The target was translation initiation factor IF-1 from flowering plants (Mesangiospermae).

Target sequence: MTEKKNPREAKVTFEGLVTEALPNGMFRVRLENDTIILGYISGKIRSSSIRILMGDRVKIEVSRYDSSKGRIIYRLPHKDSKRTEDSKDTEDLKDTEDLKD

Starting minibinder: DYLDYFSDEDIEMFDFMLFLIMEGKEEDREQIKELARTLVSELGSERVVRMYFIYGARKDAKKFLNVFKEVLSPKDYKRFRRIFLKAAQ

The predicted pose of the binder on its target:
């Protein structure tokens, strides 16, 4: 017996702060619980030309291969100090996935 | 054509393998080889090469190729490398 069968691919993600950019596209990321994890960018981020820099807030997916590492899957908006709604006036046309004519 | 389709699980495995390759620790070498064997077994050499050019760093090609030189037979590696060099053009 040893058939674990990846019964469910539950992915654990956290928010974190990039505290240092390291060589070879790696990053030191401090999670919400103050844990420090070594982050690397996902191939989808790499292919979309998004740059991750020190000071960015990111969503990071803990590696199922090594829990001390994480895959950065998303760069979070940087403008939380301006939550006063000055930037949301008309970008709501993004609801086109159901394609309402 | 399915040659360009990659599930997130495949991309995750590739991303982690590439990260370990770039980190360069000798203690990770056996895990790197296991990941490389799994990727080739599940996707085939052409799709692994495509994934590198779509999602990889494109900088450390020699490090990447050396892993597959270690895990593939000489004949299979020669084909892998030929595919890689053709895709690089």
């Amino acid at each position: 017996m040893t058939e674990k069968k990846n019964p469910r691919e539950a992915k654990v993600t956290f928010e974190g702060l990039v505290t240092e950019a390291l060589p070879n596209g790696m990053f030191r990321v401090r999670l919400e619980n103050d844990t420090i994890i070594l982050g690397y960018i996902s191939g989808k981020i790499r292919s979309s030309s998004i740059r991750i820099l020190m000071g960015d807030r990111v969503k990071i997916e803990v590696s199922r291969y090594d829990s001390s590492k994480g895959r950065i899957i998303y760069r979070l908006p940087h403008k939380d100090s301006k939550r006063t709604e000055d930037s949301k006036d008309t970008e709501d046309l993004k609801d086109t996935e159901d394609l309402k004519d | 054509d399915y040659l360009d389709y990659f599930s997130d699980e495949d991309i995750e495995m590739f991303d982690f393998m590439l990260f370990l390759i770039m980190e360069g620790k000798e203690e990770d070498r056996e895990q790197i080889k296991e990941l490389a064997r799994t990727l080739v077994s599940e996707l085939g050499s052409e799709r692994v090469v495509r994934m590198y050019f779509i999602y990889g760093a494109r900088k450390d090609a020699k490090k990447f190729l050396n892993v597959f030189k270690e895990v593939l037979s000489p004949k299979d590696y020669k084909r892998f490398r030929r595919i890689f060099l053709k895709a690089a053009q």

All structures and binding effects described here were computed rather than measured, and they may be mistaken.

Carrying L35Y, the binder was predicted to interact with the target far more weakly than the starting design did. Leu35, on the binder's second helix, had rested against target Tyr65. With tyrosine there, no reliable binding pose emerged, perhaps because the larger ring did not fit. The starting sequence remained the working design.

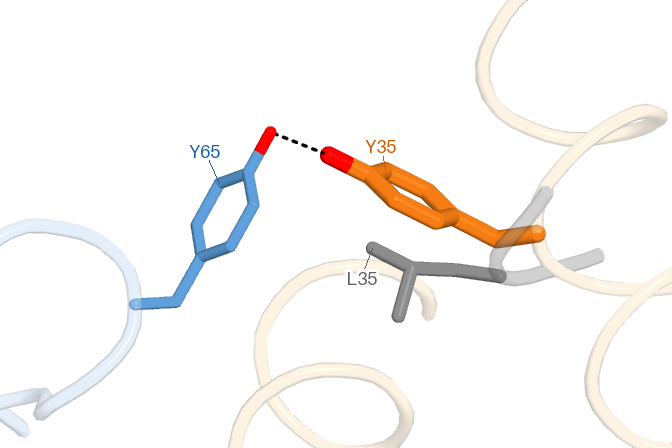
L35Y beside target Tyr65, with the old side chain in gray, the new one in orange and the target residue in blue. Throughout, dashed lines are the polar contacts of just the one model drawn; the text follows the consensus of the predictions, so the two can differ.

The binder was altered by L18Q, and its predicted grip tightened. On the first helix, Leu18 had only grazed target Arg46, and Gln18 did the same, so the contacts did not explain the gain. A polar amide may simply suit the neighborhood of an arginine better. This variant became the working design.

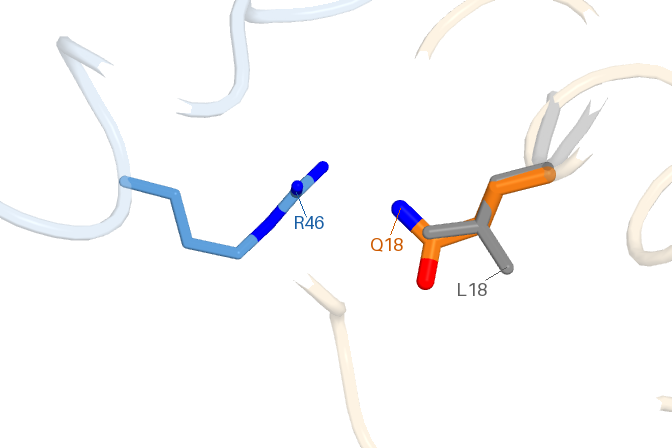
L18Q with target Arg46.

The swap L35G was computed to be strongly unfavorable for binding. Glycine removed the side chain that had met target Tyr65, and the binder could no longer be placed with confidence. Glycine also tends to destabilize helices, which may have added to the cost. Leu35 was kept.

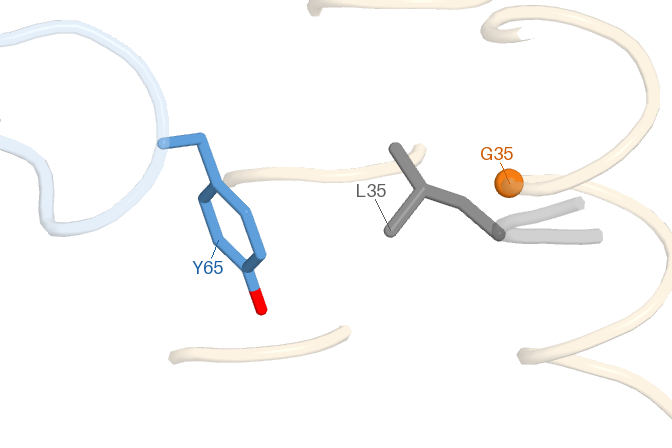
L35G laid onto the earlier design's pose, with target Tyr65.

Next came D15R+Q18D, which greatly worsened modelled binding and left no dependable pose. Asp15, on the binder's first helix, had formed a salt bridge with target Arg71, hydrogen-bonded to the backbone of Gly43 and lain against Ser42. Binder Gln18 had merely brushed target Arg46. Putting a positive charge beside Arg71 was a likely problem, although the pair did not separate the swaps' effects. Both were dropped.

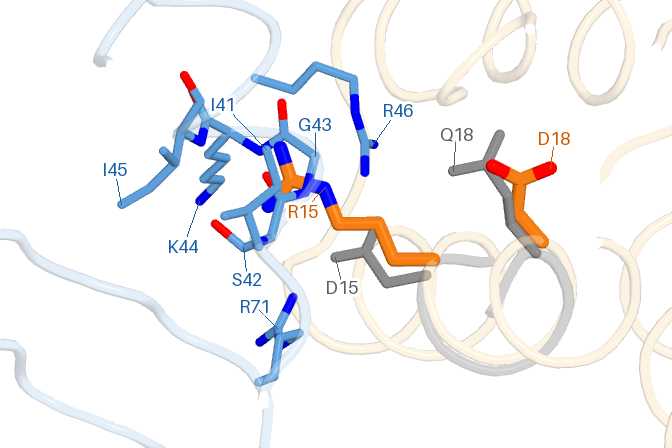
D15R+Q18D laid onto the earlier pose, with target residues including Ser42, Gly43, Arg46 and Arg71.

In terms of predicted binding, F19M+I54Q made the binder far inferior to the working design. Phe19, on the first helix, had sat against target Met26, Leu38, Tyr40 and Lys69, while Ile54, on the third, had scarcely reached target Ser47. The variant gave no trustworthy complex and was set aside, with neither swap individually to blame on this evidence.

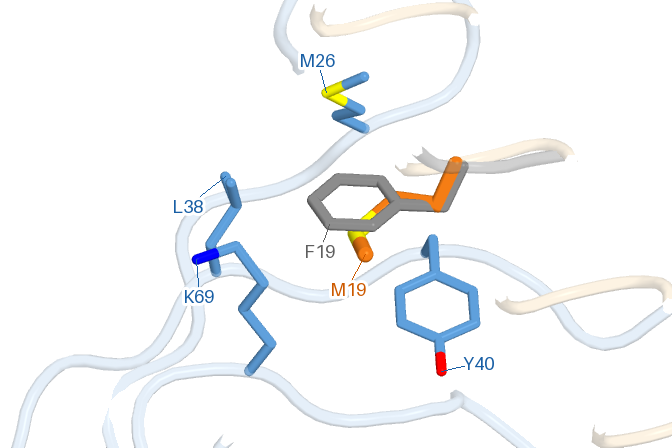
F19M laid onto the earlier pose, with target Met26, Leu38, Tyr40 and Lys69.

With M13Y+Q31I, the binder formed a much weaker modelled interaction than the working design. Met13, on the first helix, had lightly touched target Lys5 and Tyr65, and Gln31, on the second, had skimmed the same tyrosine. Such faint contacts did little to explain why the pose became uncertain. Neither swap was retained.

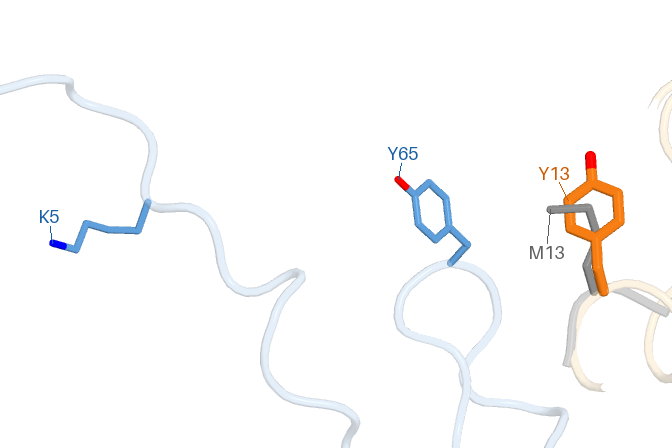
M13Y with target Lys5 and Tyr65.

The swaps E12D+D15E sharply loosened the binder's predicted hold. Glu12, on the first helix, had made salt bridges with target Lys11 and Arg64 and leaned on Arg71, despite the like charge of nearby Glu61. Binder Asp15 had engaged target Ser42, Gly43 and Arg71. Both swaps preserved charge, yet no secure pose remained, suggesting that side-chain length mattered at one or both positions. The pair was discarded.

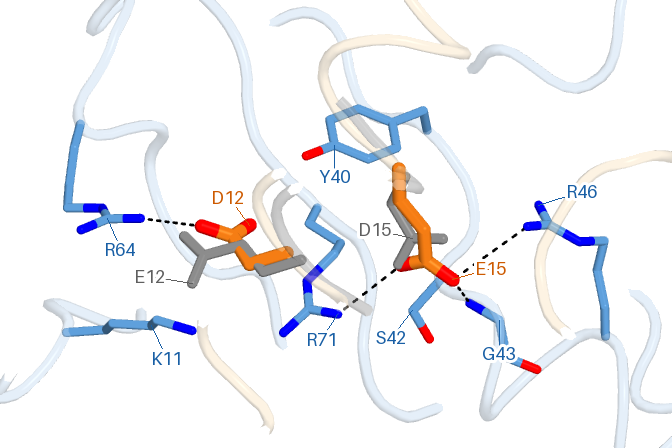
E12D+D15E with target residues including Lys11, Gly43, Arg64 and Arg71.

For E12R, the computed effect on binding was unfavorable. The binder adopted a different pose, in which Arg12 lay against target Met26 and Leu38, close to the like charge of Arg28. Reversing the charge presumably made the old site between target Lys11 and Arg64 inhospitable. Glu12 stayed.

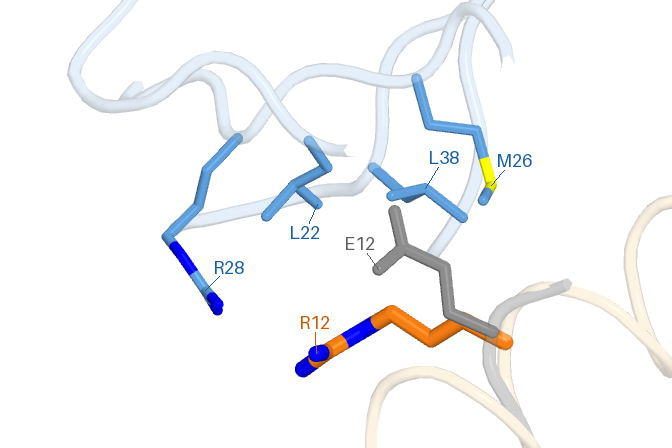
E12R with the old binder laid onto the new pose, showing target Leu22, Met26, Arg28 and Leu38.

The next variant carried D15E alone, which made predicted binding much worse. Glutamate kept the charge of Asp15 but added a methylene group, and that was enough to leave the binder without a reliable placement. The longer side chain probably could not meet both target Arg71 and the Gly43 backbone as aspartate had. The swap was not kept.

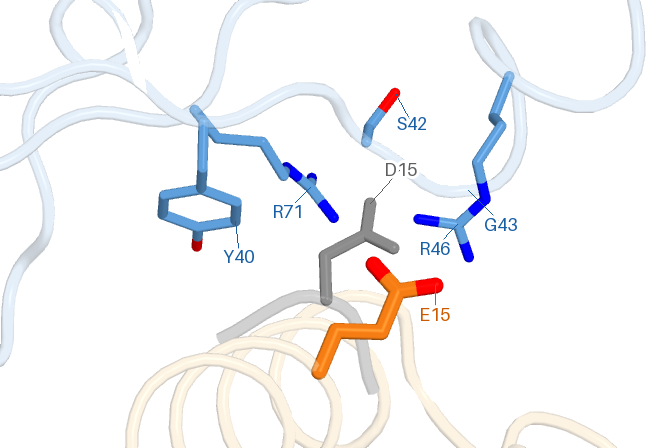
D15E with target Tyr40, Ser42, Gly43, Arg46 and Arg71.

As a binder, the F19S variant was expected to be far inferior to the working design. A small polar side chain replaced the ring that had covered target Met26, Leu38, Tyr40 and Lys69, and no convincing pose was found. A hydroxyl may be poorly suited to this largely nonpolar patch, and serine is a weak helix former. The working design was unchanged.

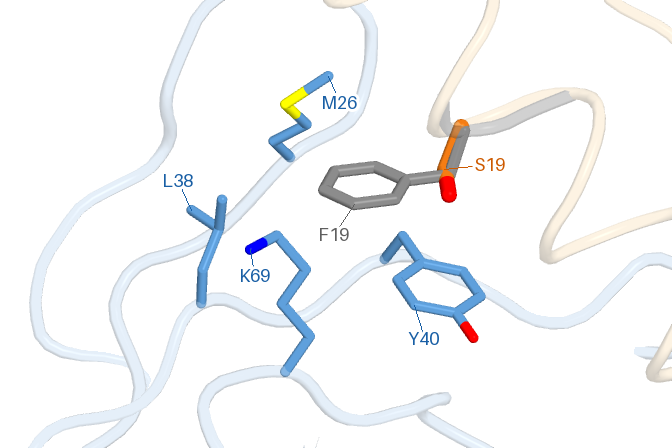
F19S laid onto the earlier pose, with target Met26, Leu38, Tyr40 and Lys69.

Carrying Y55T, the binder had a far weaker predicted interaction with the target. Tyr55, on its third helix, had lain along target Gly43, Lys44 and Ser47 and made a backbone hydrogen bond to Arg46. Short, branched threonine probably could not span that surface, and the complex became uncertain. Tyr55 was retained.

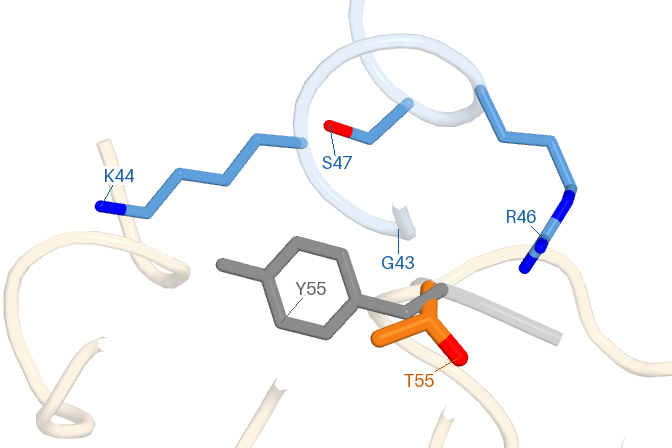
Y55T with target Gly43, Lys44, Arg46 and Ser47.

When the binder was altered by E12Y, its modelled grip slackened greatly. Tyrosine offered no negative charge to pair with target Lys11 and Arg64, and it brought a bulky ring to a position next to Arg71. Either could account for the lack of a dependable pose. The swap was dropped.

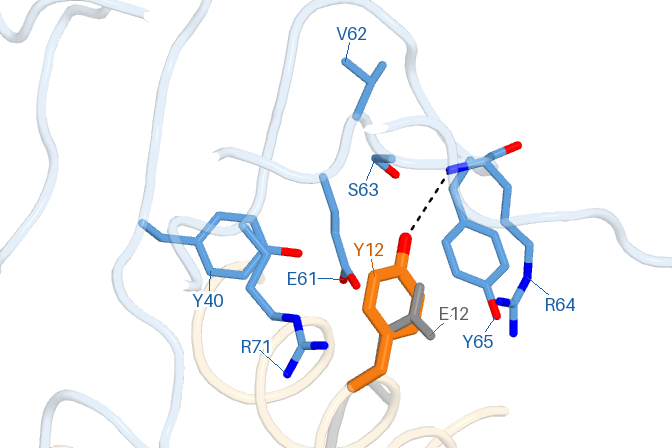
E12Y with target residues including Glu61, Arg64, Tyr65 and Arg71.

The predicted effect of D15V on binding was highly unfavorable. Valine is close to aspartate in size, but its side chain can neither pair with target Arg71 nor hydrogen-bond to the Gly43 backbone. That loss likely explained why the binder had no clear placement. Asp15 remained.

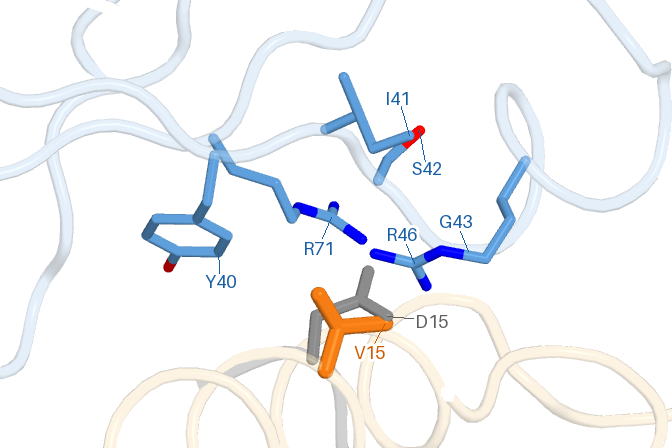
D15V laid onto the earlier pose, with target residues including Ser42, Gly43 and Arg71.

Then came F19A, which greatly improved computed binding. Ala19 kept contact with target Tyr40 but gave up Met26, Leu38 and Lys69, while binder Glu23 gained a salt bridge with Lys69. Removing the ring may have cleared the way for that pairing. Unlike serine, alanine is nonpolar and favors helices, which could explain why these small residues fared so differently. F19A joined L18Q in the working design.

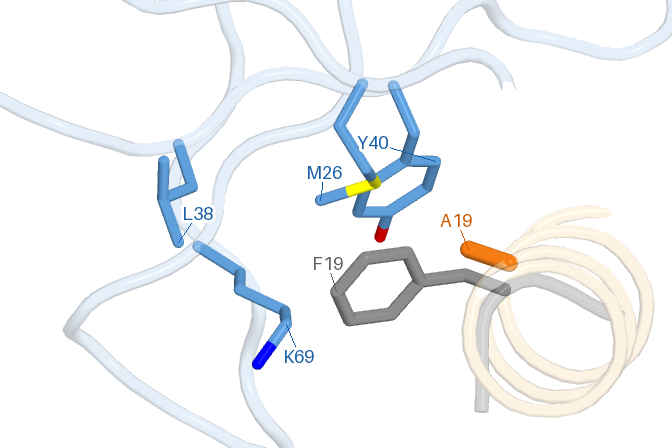
F19A with target Met26, Leu38, Tyr40 and Lys69.

For binding the target, D15T was predicted to leave the binder well below the new working design. Asp15 had still been touching target Tyr40 and Ser42 and bonding to Gly43 and Arg71. Threonine gave no reliable pose, suggesting that a neutral hydroxyl could not stand in for the carboxylate. It was not adopted.

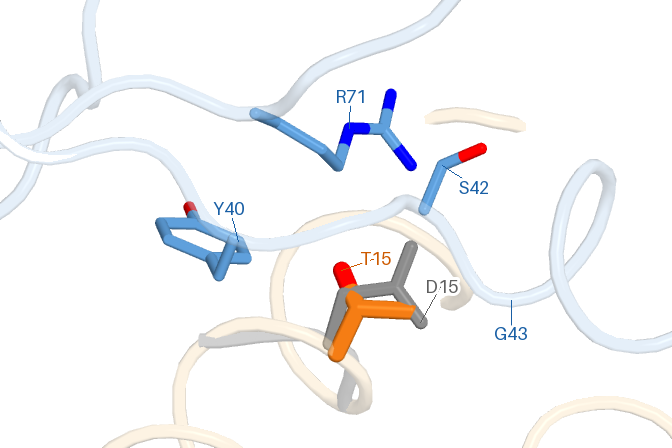
D15T laid onto the earlier pose, with target Tyr40, Ser42, Gly43 and Arg71.

With D15E+L35M, the modelled interaction was far weaker than that of the working design, and the pose was unresolved. Binder Leu35 had been making only glancing contact with target Tyr65, whereas Asp15 had held its bonds to target Gly43 and Arg71. Since D15E had been damaging alone, it probably sufficed here, leaving the effect of L35M unknown. Neither was carried forward.

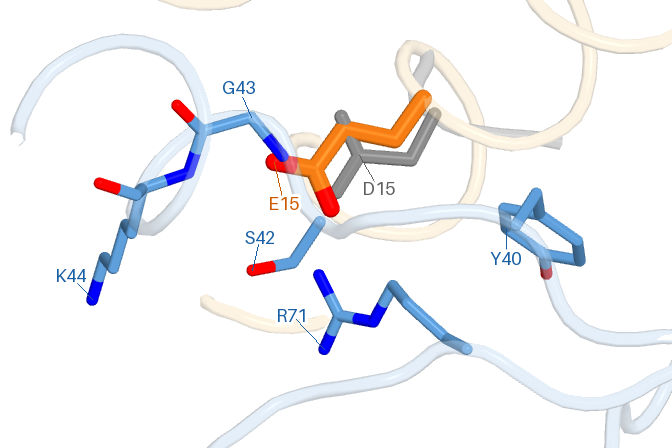
D15E laid onto the earlier pose, with target Tyr40, Ser42, Gly43, Lys44 and Arg71.

The binder was altered by I11E+I54K, and its predicted grip tightened greatly. On the first helix, Ile11 had rested against target Lys44, and Glu11 now formed a salt bridge with it. Binder Lys54, like the isoleucine before it, only grazed target Ser47. The new charge pair offered a plausible explanation, but neither swap was tested alone. Both entered the working design.

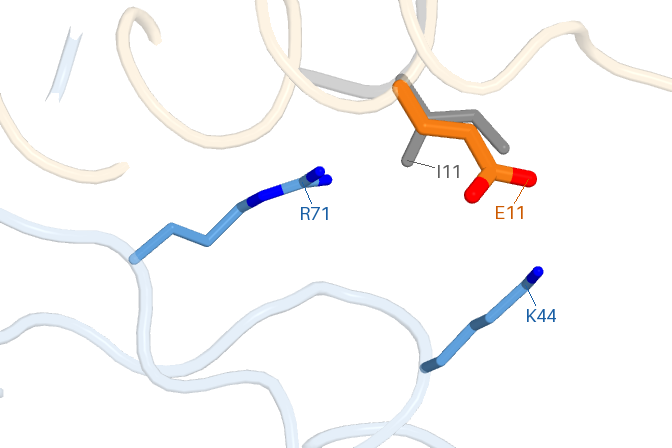
I11E with target Lys44 and Arg71.

The swap A88L was computed to be roughly neutral for binding. Position 88, on the binder's fifth helix, made no lasting contact with the target as either alanine or leucine, so the extra bulk presumably had nothing to act on. Ala88 was kept.

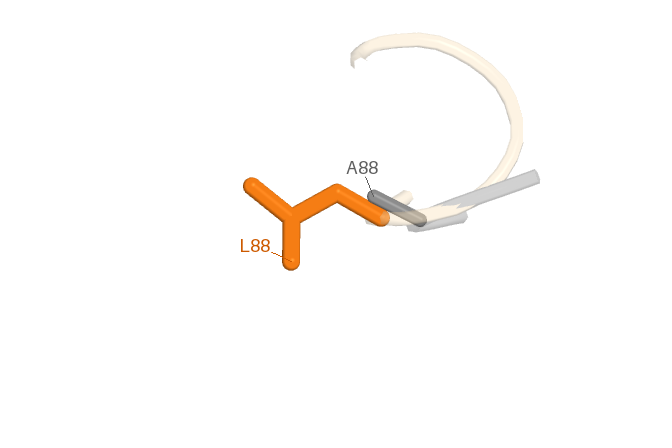
A88L, with no target residue close enough to be drawn.

The best design overall carried I11E+L18Q+F19A+I54K. It had a confidently modelled interface and was predicted to bind far better than the starting design.

Final sequence: DYLDYFSDEDEEMFDFMQALIMEGKEEDREQIKELARTLVSELGSERVVRMYFKYGARKDAKKFLNVFKEVLSPKDYKRFRRIFLKAAQ

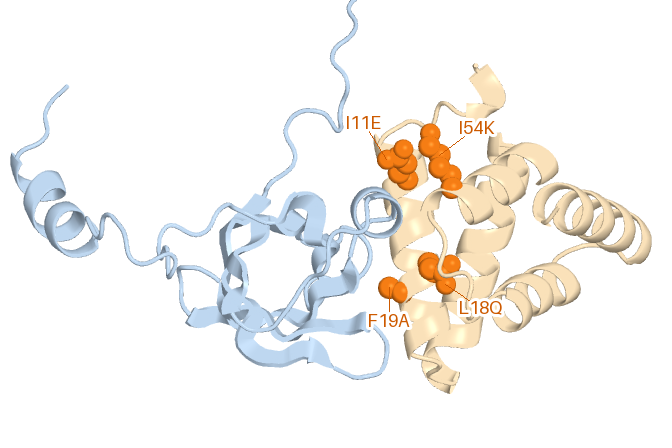
The whole final complex, with the target in pale blue, the binder in pale orange and the side chains that differ from the start as orange spheres.

The predictions favored a binder whose first helix presented acidic side chains to the target's lysines and arginines. Binder Asp8 paired with target Lys11 and Arg71, Glu11 with Lys44, Glu12 with Lys11 and Arg64, Asp15 with Arg71, and Glu23 with Lys69. Position 15 appeared to need both the charge and the short reach of aspartate, which also bonded to the target's Gly43 backbone. Position 12 did best as glutamate.

Nonpolar and aromatic contacts completed the interface. Binder Met13, Phe16 and Leu35 gathered around target Tyr65, with Phe16, which was never varied, also meeting Tyr40. Binder Tyr55 covered target Gly43 and Lys44, and binder Ala57 lay against target Arg46. At position 19, facing target Tyr40, small nonpolar alanine was preferred even though phenylalanine had touched more of the target. At the margin, position 18 favored glutamine over leucine.

The predictions argued against lengthening or neutralizing binder Asp15, putting arginine or tyrosine at position 12, placing serine at 19, exchanging Leu35 for glycine or tyrosine, and trading the ring of Tyr55 for threonine.